The target is an HTH hxlR-type domain-containing protein from the Asgard group, possibly a single domain of a longer chain, and the binder is an antibody Fv. Every structure and outcome described here is computed, and none comes from a binding measurement.

Target sequence: MMKRWEHIFDCLSTKGVFRIIIYLAREENPVNFSQIDKNIPSIGKQAINTATLCLILNGLVEEKREPKHNQRLLCLTPFGRRIGQYLLGLLEIQE

Starting design: VH: QVQLQQSGAELVKPGASVKISCKASGYTFTSSYMNWVKQRPGKGLEWIGQIHPGIGSTNYNGKFKGKATLTADKSSSTAYMQFSSLTSEDSAVYFCARLPRKDTPLDGYWGQGTTLTVSS VL: DIQMTQTTSSLSASLGDRVSISCRASQDIFGVLNWYQQKPDGTVKLLIHYAEKLRSGVPSRFSGSGFGTDYSLTITNLEQEDIATYFCQQMFGYPYTFGAGTKLEIK

Predicted starting complex, target first:
Amino acid sequence: MMKRWEHIFDCLSTKGVFRIIIYLAREENPVNFSQIDKNIPSIGKQAINTATLCLILNGLVEEKREPKHNQRLLCLTPFGRRIGQYLLGLLEIQE
Amino acid sequence: QVQLQQSGAELVKPGASVKISCKASGYTFTSSYMNWVKQRPGKGLEWIGQIHPGIGSTNYNGKFKGKATLTADKSSSTAYMQFSSLTSEDSAVYFCARLPRKDTPLDGYWGQGTTLTVSS
Amino acid sequence: DIQMTQTTSSLSASLGDRVSISCRASQDIFGVLNWYQQKPDGTVKLLIHYAEKLRSGVPSRFSGSGFGTDYSLTITNLEQEDIATYFCQQMFGYPYTFGAGTKLEIK
């Protein structure tokens, strides 16, 4: 059993992580925390911070800096998008 | 239909600078990374870096930091790669590419390549 | 940097044959691997995304498989247009890296 997958599964079990992945998978451009909070308000800001930290540490999300305004922006890595595709696929099976 | 049209071949002297262009059409230029790849004759492919034209963010292969500068012009949907202090090791074909990041039919397109020859 | 190794630099095969091209990563890349075809004229096409997902418009005789560090591209029923060099590429981590390529010739 690969231990890296265990850390990824632990992260995926964190509150709000699935919803953040799905939201980022639908976005064309990197987004800021305010956009995440507005579009998934039931999670709460603390949970968004915790979820994004685990996503970054596990290589599913990367942070970018917008140079003109020095905004923190988030997007899925290619690995994160692959995980997101599998998650969306599971939702389609149940439907 | 996605198209990436690159500027023509360049013949330059050692120590010079050059700027290669890549004009994109058929997708929203500001919504996707533009990547640059080097290929020397009979050699494999080397990823140089990428730029997100919408936010201006770049990532460089450390091997090309200080050698290549990536920029983009949103109004013309054109990405640029500038080299400085050229040597014979920089002679290669250079591609721009929309590498697959999403699972969409808009990903995976490459430009036709631009041949750069550095001749003393 | 994640190294991508294609041990076989060239292959010769006959029309109608089945060939497999191997690609090994220096670490687990979790299937975040692409396969490209470069024709003799230099044009490059994406064949496979995420190790196994066939790109729309690519013939079904192309397939990809693998997990962890070991990946392969399989071509069945070889045709003349399959003369090309085939590259793997990982996009799991920066810098994105390519294999050295495997040149396929039809004898």

Residues are numbered sequentially along each chain, not by an antibody scheme. In the starting model, the light chain lies against the target's helices: its Phe30 nestles among Arg4, Trp5, Ile8 and Phe79, while its Tyr50 and Glu52 meet Arg82. Heavy-chain Tyr33, Ile55, Ser57 and Asn59 gather around the target's strand residue Lys64, and heavy-chain Arg101 and Lys102 form salt bridges with the target's Glu62 and Glu28. Each design is built on and compared with the reference, the best design up to that point.

What happens with light-chain Gly31→Tyr?

Predicted affinity decreases sharply. In CDR-L1, the glycine's backbone hydrogen-bonds to the target's Arg82, and with tyrosine the antibody cannot be placed reliably. A bulky ring probably does not fit where the loop comes so close.

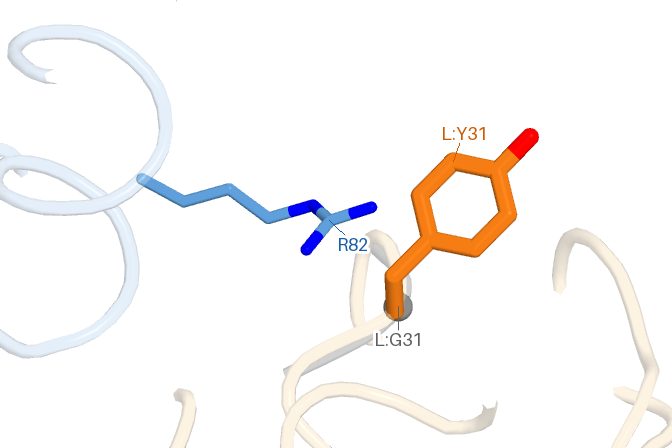
Light-chain Gly31→Tyr is shown beside the target's Arg82, with the old side chain gray, the new one orange and target residues blue. Dashes in these pictures mark polar contacts in a single prediction; the discussion ignores those that don't recur across predictions.

How does a design fare with heavy-chain His52→Tyr, Arg101→Tyr and Asp103→Tyr, plus light-chain Gly93→Asp?

It is predicted to bind far more weakly. His52 had hydrogen-bonded to the target's Asn29 and rested on Pro30, and Arg101 had paired with Glu62. Asp103 only grazed the target's Gln85, and Gly93 made no lasting contact. The new model is too uncertain to show which swap does the harm.

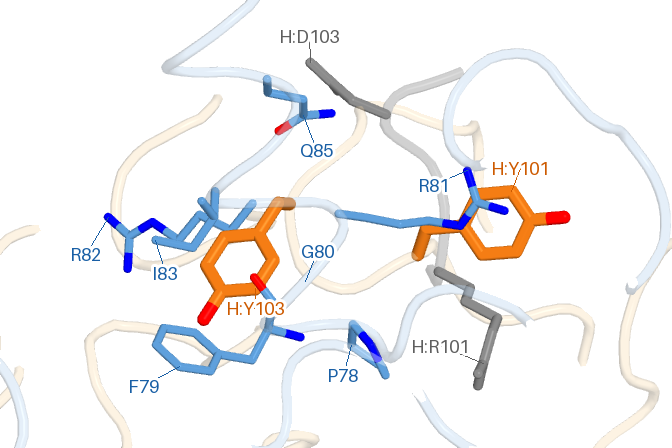
Heavy-chain Arg101→Tyr and Asp103→Tyr are laid onto the earlier design's pose, near the target's Pro78, Arg81, Arg82 and Gln85.

What does light-chain Arg55→His do?

Predicted affinity stays about the same, and the reference is kept. Neither side chain at this CDR-L2 position engages the target. Heavy-chain Tyr33 and Ile55 lose touch with the target's Lys64, at no evident cost.

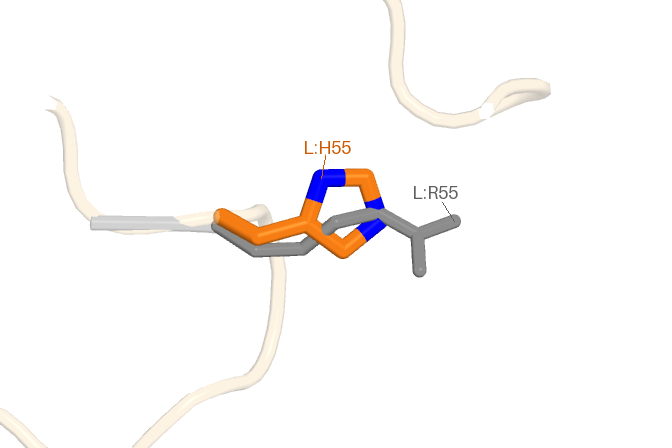
Light-chain Arg55→His is shown with no target residue close enough to draw.

What follows from light-chain Phe30→Val?

The design is predicted to bind much more weakly. The phenyl ring had spanned the target's Arg4, Trp5, Ile8 and Phe79, and no dependable binding position emerges without it. Valine is also hydrophobic, but is probably too short to cover this largely nonpolar patch.

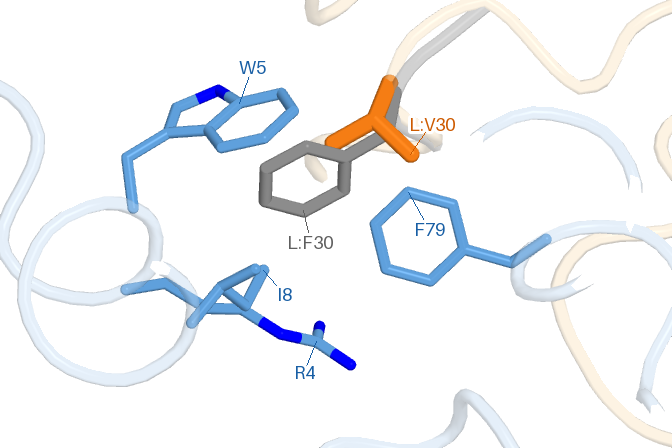
Light-chain Phe30→Val is laid onto the earlier design's pose, by the target's Arg4, Trp5, Ile8 and Phe79.

What about heavy-chain Ile55→Val with light-chain Phe30→Tyr, Tyr50→Glu and Tyr94→Arg?

Predicted affinity decreases steeply, and the modelled placement becomes unreliable. Besides altering the ring at 30, the swaps shorten Ile55, which lay against the target's Pro30, Lys64 and Leu73. They also remove Tyr50's hydrogen bonds to the backbone of the target's Pro78 and Arg82, and Tyr94's to Glu62. The new charges look complementary to Arg82 and Glu62, but charge matching evidently cannot rescue this combination.

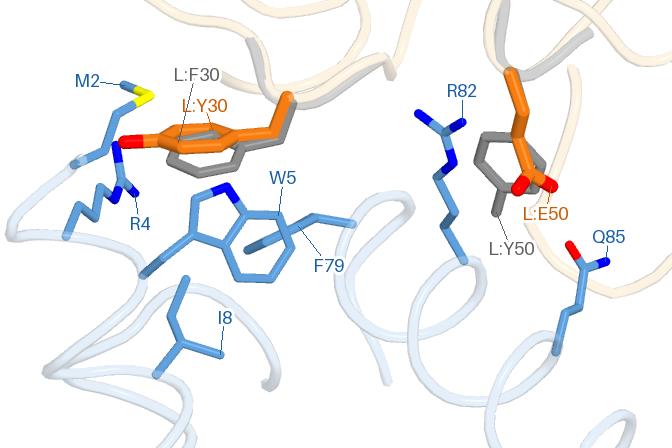
Light-chain Phe30→Tyr and Tyr50→Glu are laid onto the earlier design's pose, near the target's Trp5, Ile8, Phe79 and Arg82.

What comes of heavy-chain Gly56→Pro, Ser57→Gly and Lys102→Ile, together with light-chain Gln27→Pro?

Binding is predicted to be far weaker, with no settled pose. Lys102 had paired with the target's Glu28 and Ser57 had touched Lys64, while Gly56 and Gln27 only brushed Pro67 and Arg4. Prolines restrict the backbone and glycine loosens it, so altered loop shapes are one possible cause.

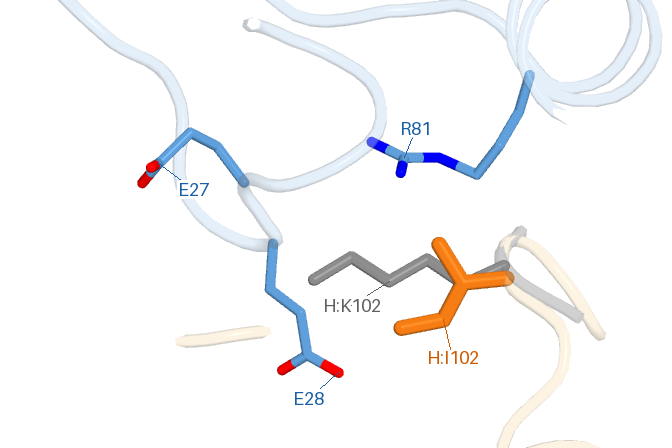
Heavy-chain Lys102→Ile is shown near the target's Glu27, Glu28 and Arg81.

How do heavy-chain His52→Tyr and Arg101→Tyr work alongside light-chain Phe30→Leu and Val32→Leu?

Predicted affinity decreases greatly, and the model offers no trustworthy new contacts. Leucine lacks the flat face that Phe30 presented to the target, and it may crowd the spot where Val32 sat against the target's Pro78 and Phe79. The heavy-chain swaps could also contribute.

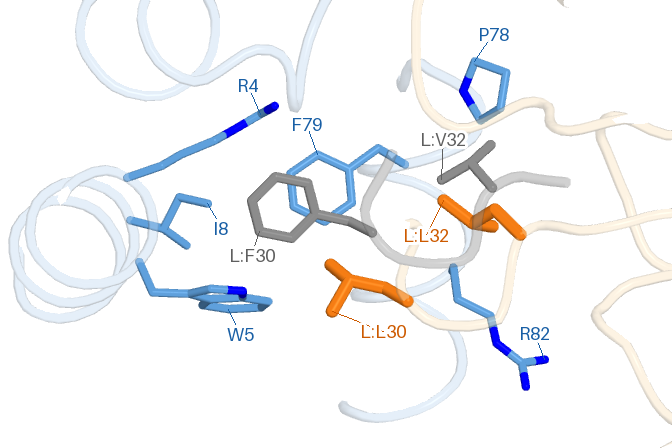
Light-chain Phe30→Leu and Val32→Leu are shown by the target's Trp5, Ile8, Pro78 and Phe79.

What is the effect of heavy-chain Tyr33→Gln?

Predicted affinity increases, and this design becomes the reference. The CDR-H1 tyrosine simply lay against the target's Lys64, whereas glutamine hydrogen-bonds to it. An amide oxygen is a good partner for a lysine amino group, which probably explains the gain. It comes even though heavy-chain Ser57 and Asn59 lose their contacts with Lys64, and light-chain Phe30 loses a backbone hydrogen bond to the target's Arg82.

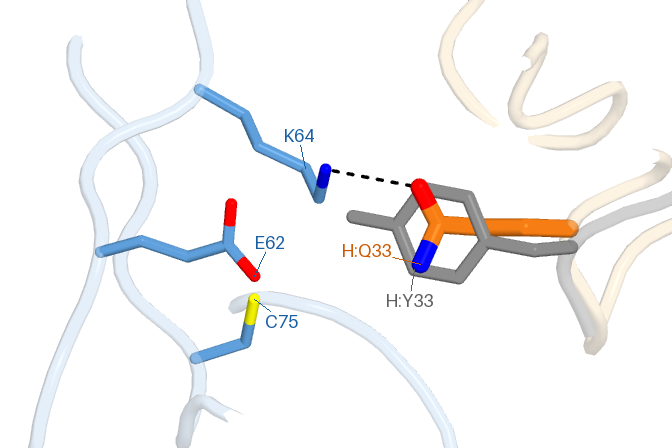
Heavy-chain Tyr33→Gln is shown with the target's Glu62, Lys64 and Cys75.

Where do heavy-chain Pro53→Val and Arg101→Tyr lead?

The design is predicted to bind more tightly, and both swaps carry forward in the new reference. Position 53 stays clear of the target. In CDR-H3, Arg101 had paid for its salt bridge to the target's Glu62 by sitting near the positive Lys64 and Arg81. Tyrosine hydrogen-bonds to Glu62 without that charge and preserves the contacts with the Leu76 backbone and Pro78.

Heavy-chain Gln50 also gains a hydrogen bond to the target's Lys64. Relief of repulsion is a plausible explanation, though Val53 may contribute by reshaping its loop. Tyr101 appeared in earlier unsuccessful designs too, a reminder that a group's outcome need not describe each member.

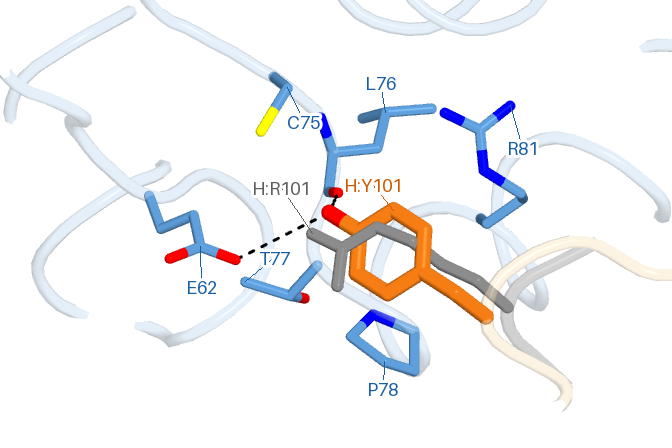
Heavy-chain Arg101→Tyr is shown among the target's Glu62, Leu76, Pro78 and Arg81.

What if heavy-chain Tyr101→Arg is combined with light-chain Phe30→Tyr, Tyr50→Phe and Glu52→Phe?

Predicted affinity decreases by a wide margin. Arg101 returns to the vicinity of the target's Arg81, this time without pairing with Glu62. Tyr30 misses the target's Ile8, Phe50 has no hydroxyl to offer the Pro78 backbone, and Phe52 gives up the salt bridge to Arg82. Even the similar-looking aromatic swaps shed contacts, although their separate costs are unknown.

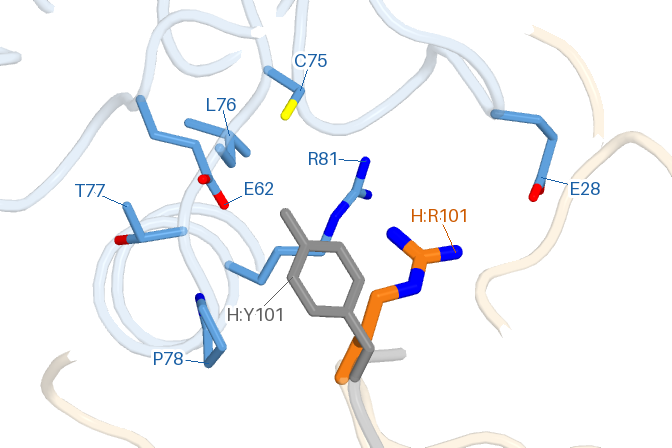
Heavy-chain Tyr101→Arg is shown near the target's Glu62, Leu76, Pro78 and Arg81.

What do heavy-chain Ser31→His and light-chain Asp28→Ser bring?

Predicted affinity is essentially unchanged, so neither is retained. Both original residues only skimmed the target. Histidine now leans on the target's Glu28, while serine loses the faint contacts with Met1, Arg4 and Trp5. Elsewhere, hydrogen bonds to the target's Arg81 and Arg82 appear and one to the Glu28 backbone disappears, with no net benefit.

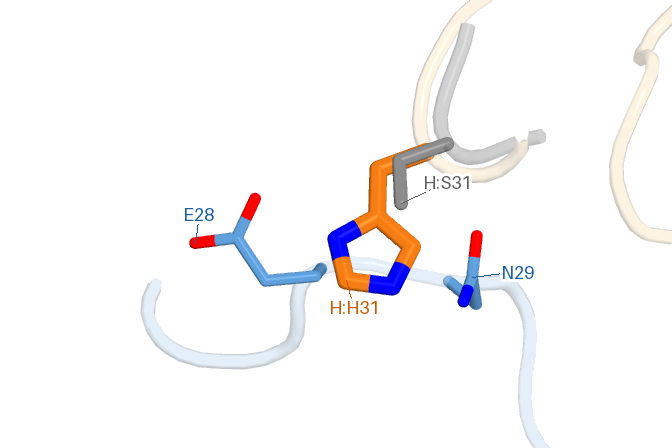
Heavy-chain Ser31→His is shown beside the target's Glu28 and Asn29.

What results from heavy-chain Ser31→Arg and Ser57→Tyr with light-chain Phe30→Asn and Phe92→Gly?

This design is predicted to bind much more weakly, and its position on the target is uncertain. Both phenylalanines had touched the target's Arg4 and Phe79, so the light chain loses considerable nonpolar surface. That is a likely cause, though the larger heavy-chain residues near the target's Glu28 and Lys64 may add to it.

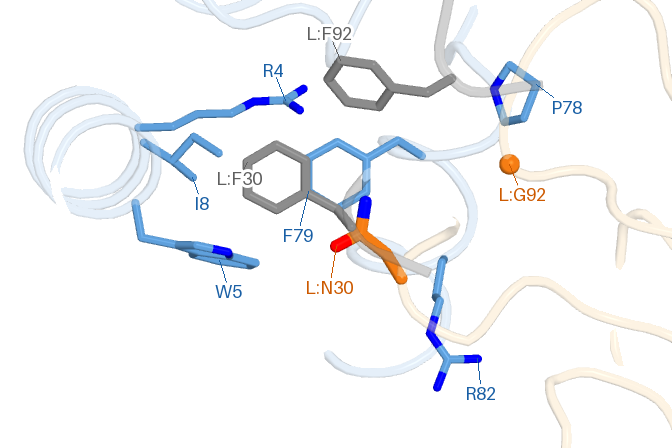
Light-chain Phe30→Asn and Phe92→Gly are shown near the target's Arg4, Trp5, Ile8 and Phe79.

How does a design do with heavy-chain Tyr101→Gln and Lys102→Gly, plus light-chain Glu52→Lys and Phe92→Lys?

Predicted affinity increases, and all four swaps enter the reference. The contacts explain this only in part, since the swapped residues mostly lose them. Gln101 gives up the hydrogen bonds to the target's Glu62 and Leu76, Gly102 loses one to the Glu28 backbone, and Lys52 no longer pairs with Arg82. Lys92 still lies against the target's Phe79 but leaves Arg4.

Meanwhile, light-chain Asp28 forms a salt bridge with that Arg4, and heavy-chain Asn59 replaces Gln50 in hydrogen-bonding to the target's Lys64. Removing Lys102 may also ease repulsion from the target's Arg81, but no single swap can be credited.

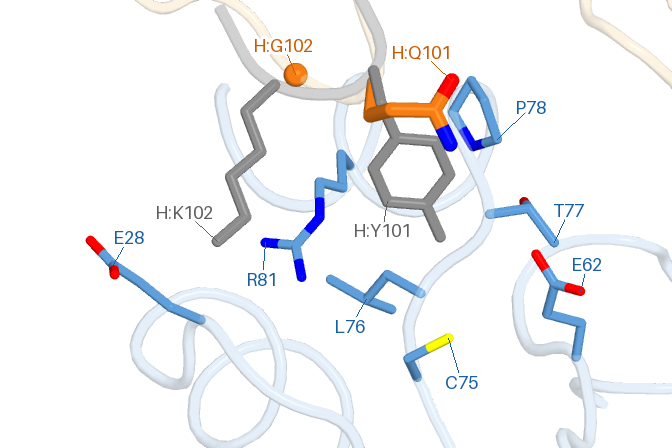
Heavy-chain Tyr101→Gln and Lys102→Gly are shown near the target's Glu28, Glu62, Pro78 and Arg81.

What happens with light-chain Val32→Ser and Tyr94→Lys?

Predicted affinity decreases sharply, leaving no convincing pose. Serine offers less nonpolar surface than valine did to the target's Pro78 and Phe79. In CDR-L3, Tyr94 had hydrogen-bonded to both Glu62 and Lys64 of the target. A lysine might attract the first but would repel the second, so either swap could be costly.

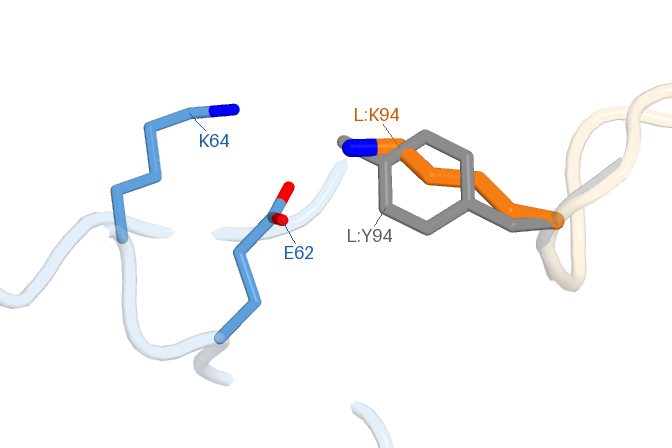
Light-chain Tyr94→Lys is laid onto the earlier design's pose, beside the target's Glu62 and Lys64.

What about heavy-chain His52→Phe with light-chain Asp28→Asn, Val32→Phe and Tyr50→Lys?

Far weaker binding is predicted, and the complex cannot be modelled with confidence. Asn28 lacks the charge that paired with the target's Arg4, and Phe32 adds bulk beside Pro78 and Phe79. Lys50 would put a positive charge where a ring lay against the target's Arg82, while Phe52 changes the residue facing Pro30. Their effects cannot be separated.

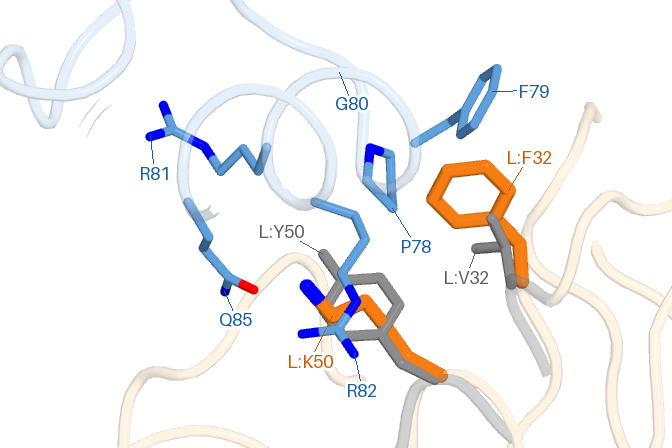
Light-chain Tyr50→Lys and Val32→Phe are laid onto the earlier design's pose, near the target's Pro78, Phe79 and Arg82.

What do heavy-chain Ser31→Asn and Ser57→Ile do?

The design is predicted to bind more weakly, and the reference stands. Asn31 turns a simple contact with the target's Glu28 into a hydrogen bond, and Ile57 presses against Lys64 and Glu66 where serine only skirted the surface. However, heavy-chain Gln33 loses its hydrogen bond to Lys64, and heavy-chain Ile55 parts from Lys64 and Leu73. The added bulk may displace more useful neighbours.

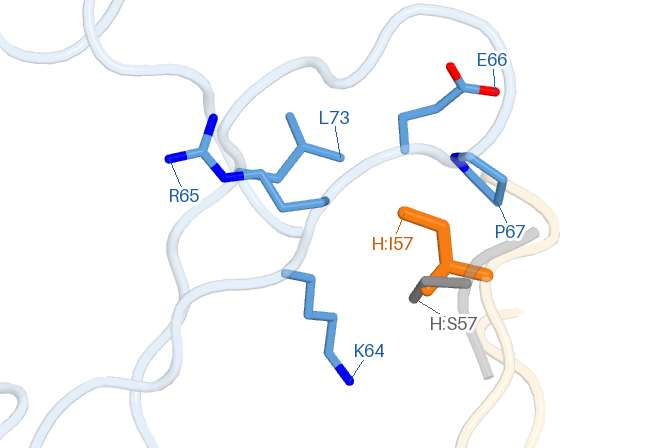
Heavy-chain Ser57→Ile is shown by the target's Lys64, Glu66, Pro67 and Leu73.

The best design overall carries heavy-chain Tyr33→Gln, Pro53→Val, Arg101→Gln and Lys102→Gly, with light-chain Glu52→Lys and Phe92→Lys. It has a confidently modelled interface and is predicted to bind far more tightly than the starting design.

Final design: VH: QVQLQQSGAELVKPGASVKISCKASGYTFTSSQMNWVKQRPGKGLEWIGQIHVGIGSTNYNGKFKGKATLTADKSSSTAYMQFSSLTSEDSAVYFCARLPQGDTPLDGYWGQGTTLTVSS VL: DIQMTQTTSSLSASLGDRVSISCRASQDIFGVLNWYQQKPDGTVKLLIHYAKKLRSGVPSRFSGSGFGTDYSLTITNLEQEDIATYFCQQMKGYPYTFGAGTKLEIK

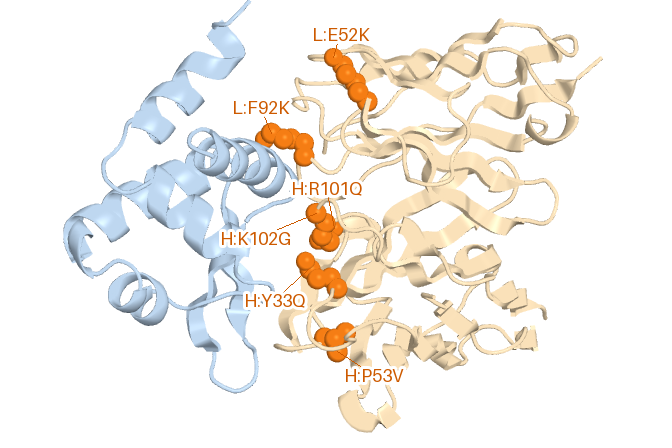
The final complex is shown with the target pale blue, the binder pale orange and side chains that differ from the start as orange spheres.

What, then, does this target want from a binder?

On its helices, the predictions favor light-chain Phe30 covering Arg4, Trp5, Ile8 and Phe79, with a compact glycine next door at 31. Single swaps support both choices. They also favor light-chain Val32 and Tyr50 around the target's Pro78, though these were changed only in groups. Light-chain Asp28 supplies a negative partner for the target's Arg4.

On the strands, the predictions favor neutral hydrogen-bonding side chains around the target's Lys64 and Glu62. The clearest case is heavy-chain Gln33, accompanied by heavy-chain Asn59 and light-chain Tyr94. Heavy-chain His52 and Ile55 cover the target's nearby Pro30.

The predictions argue against replacing light-chain Phe30 or enlarging Gly31 and, less directly, against bulk at heavy-chain 57 or positive CDR-H3 residues near the target's Arg81. They favor keeping the nonpolar fit and the hydrogen bonds to Lys64 over preserving every salt bridge.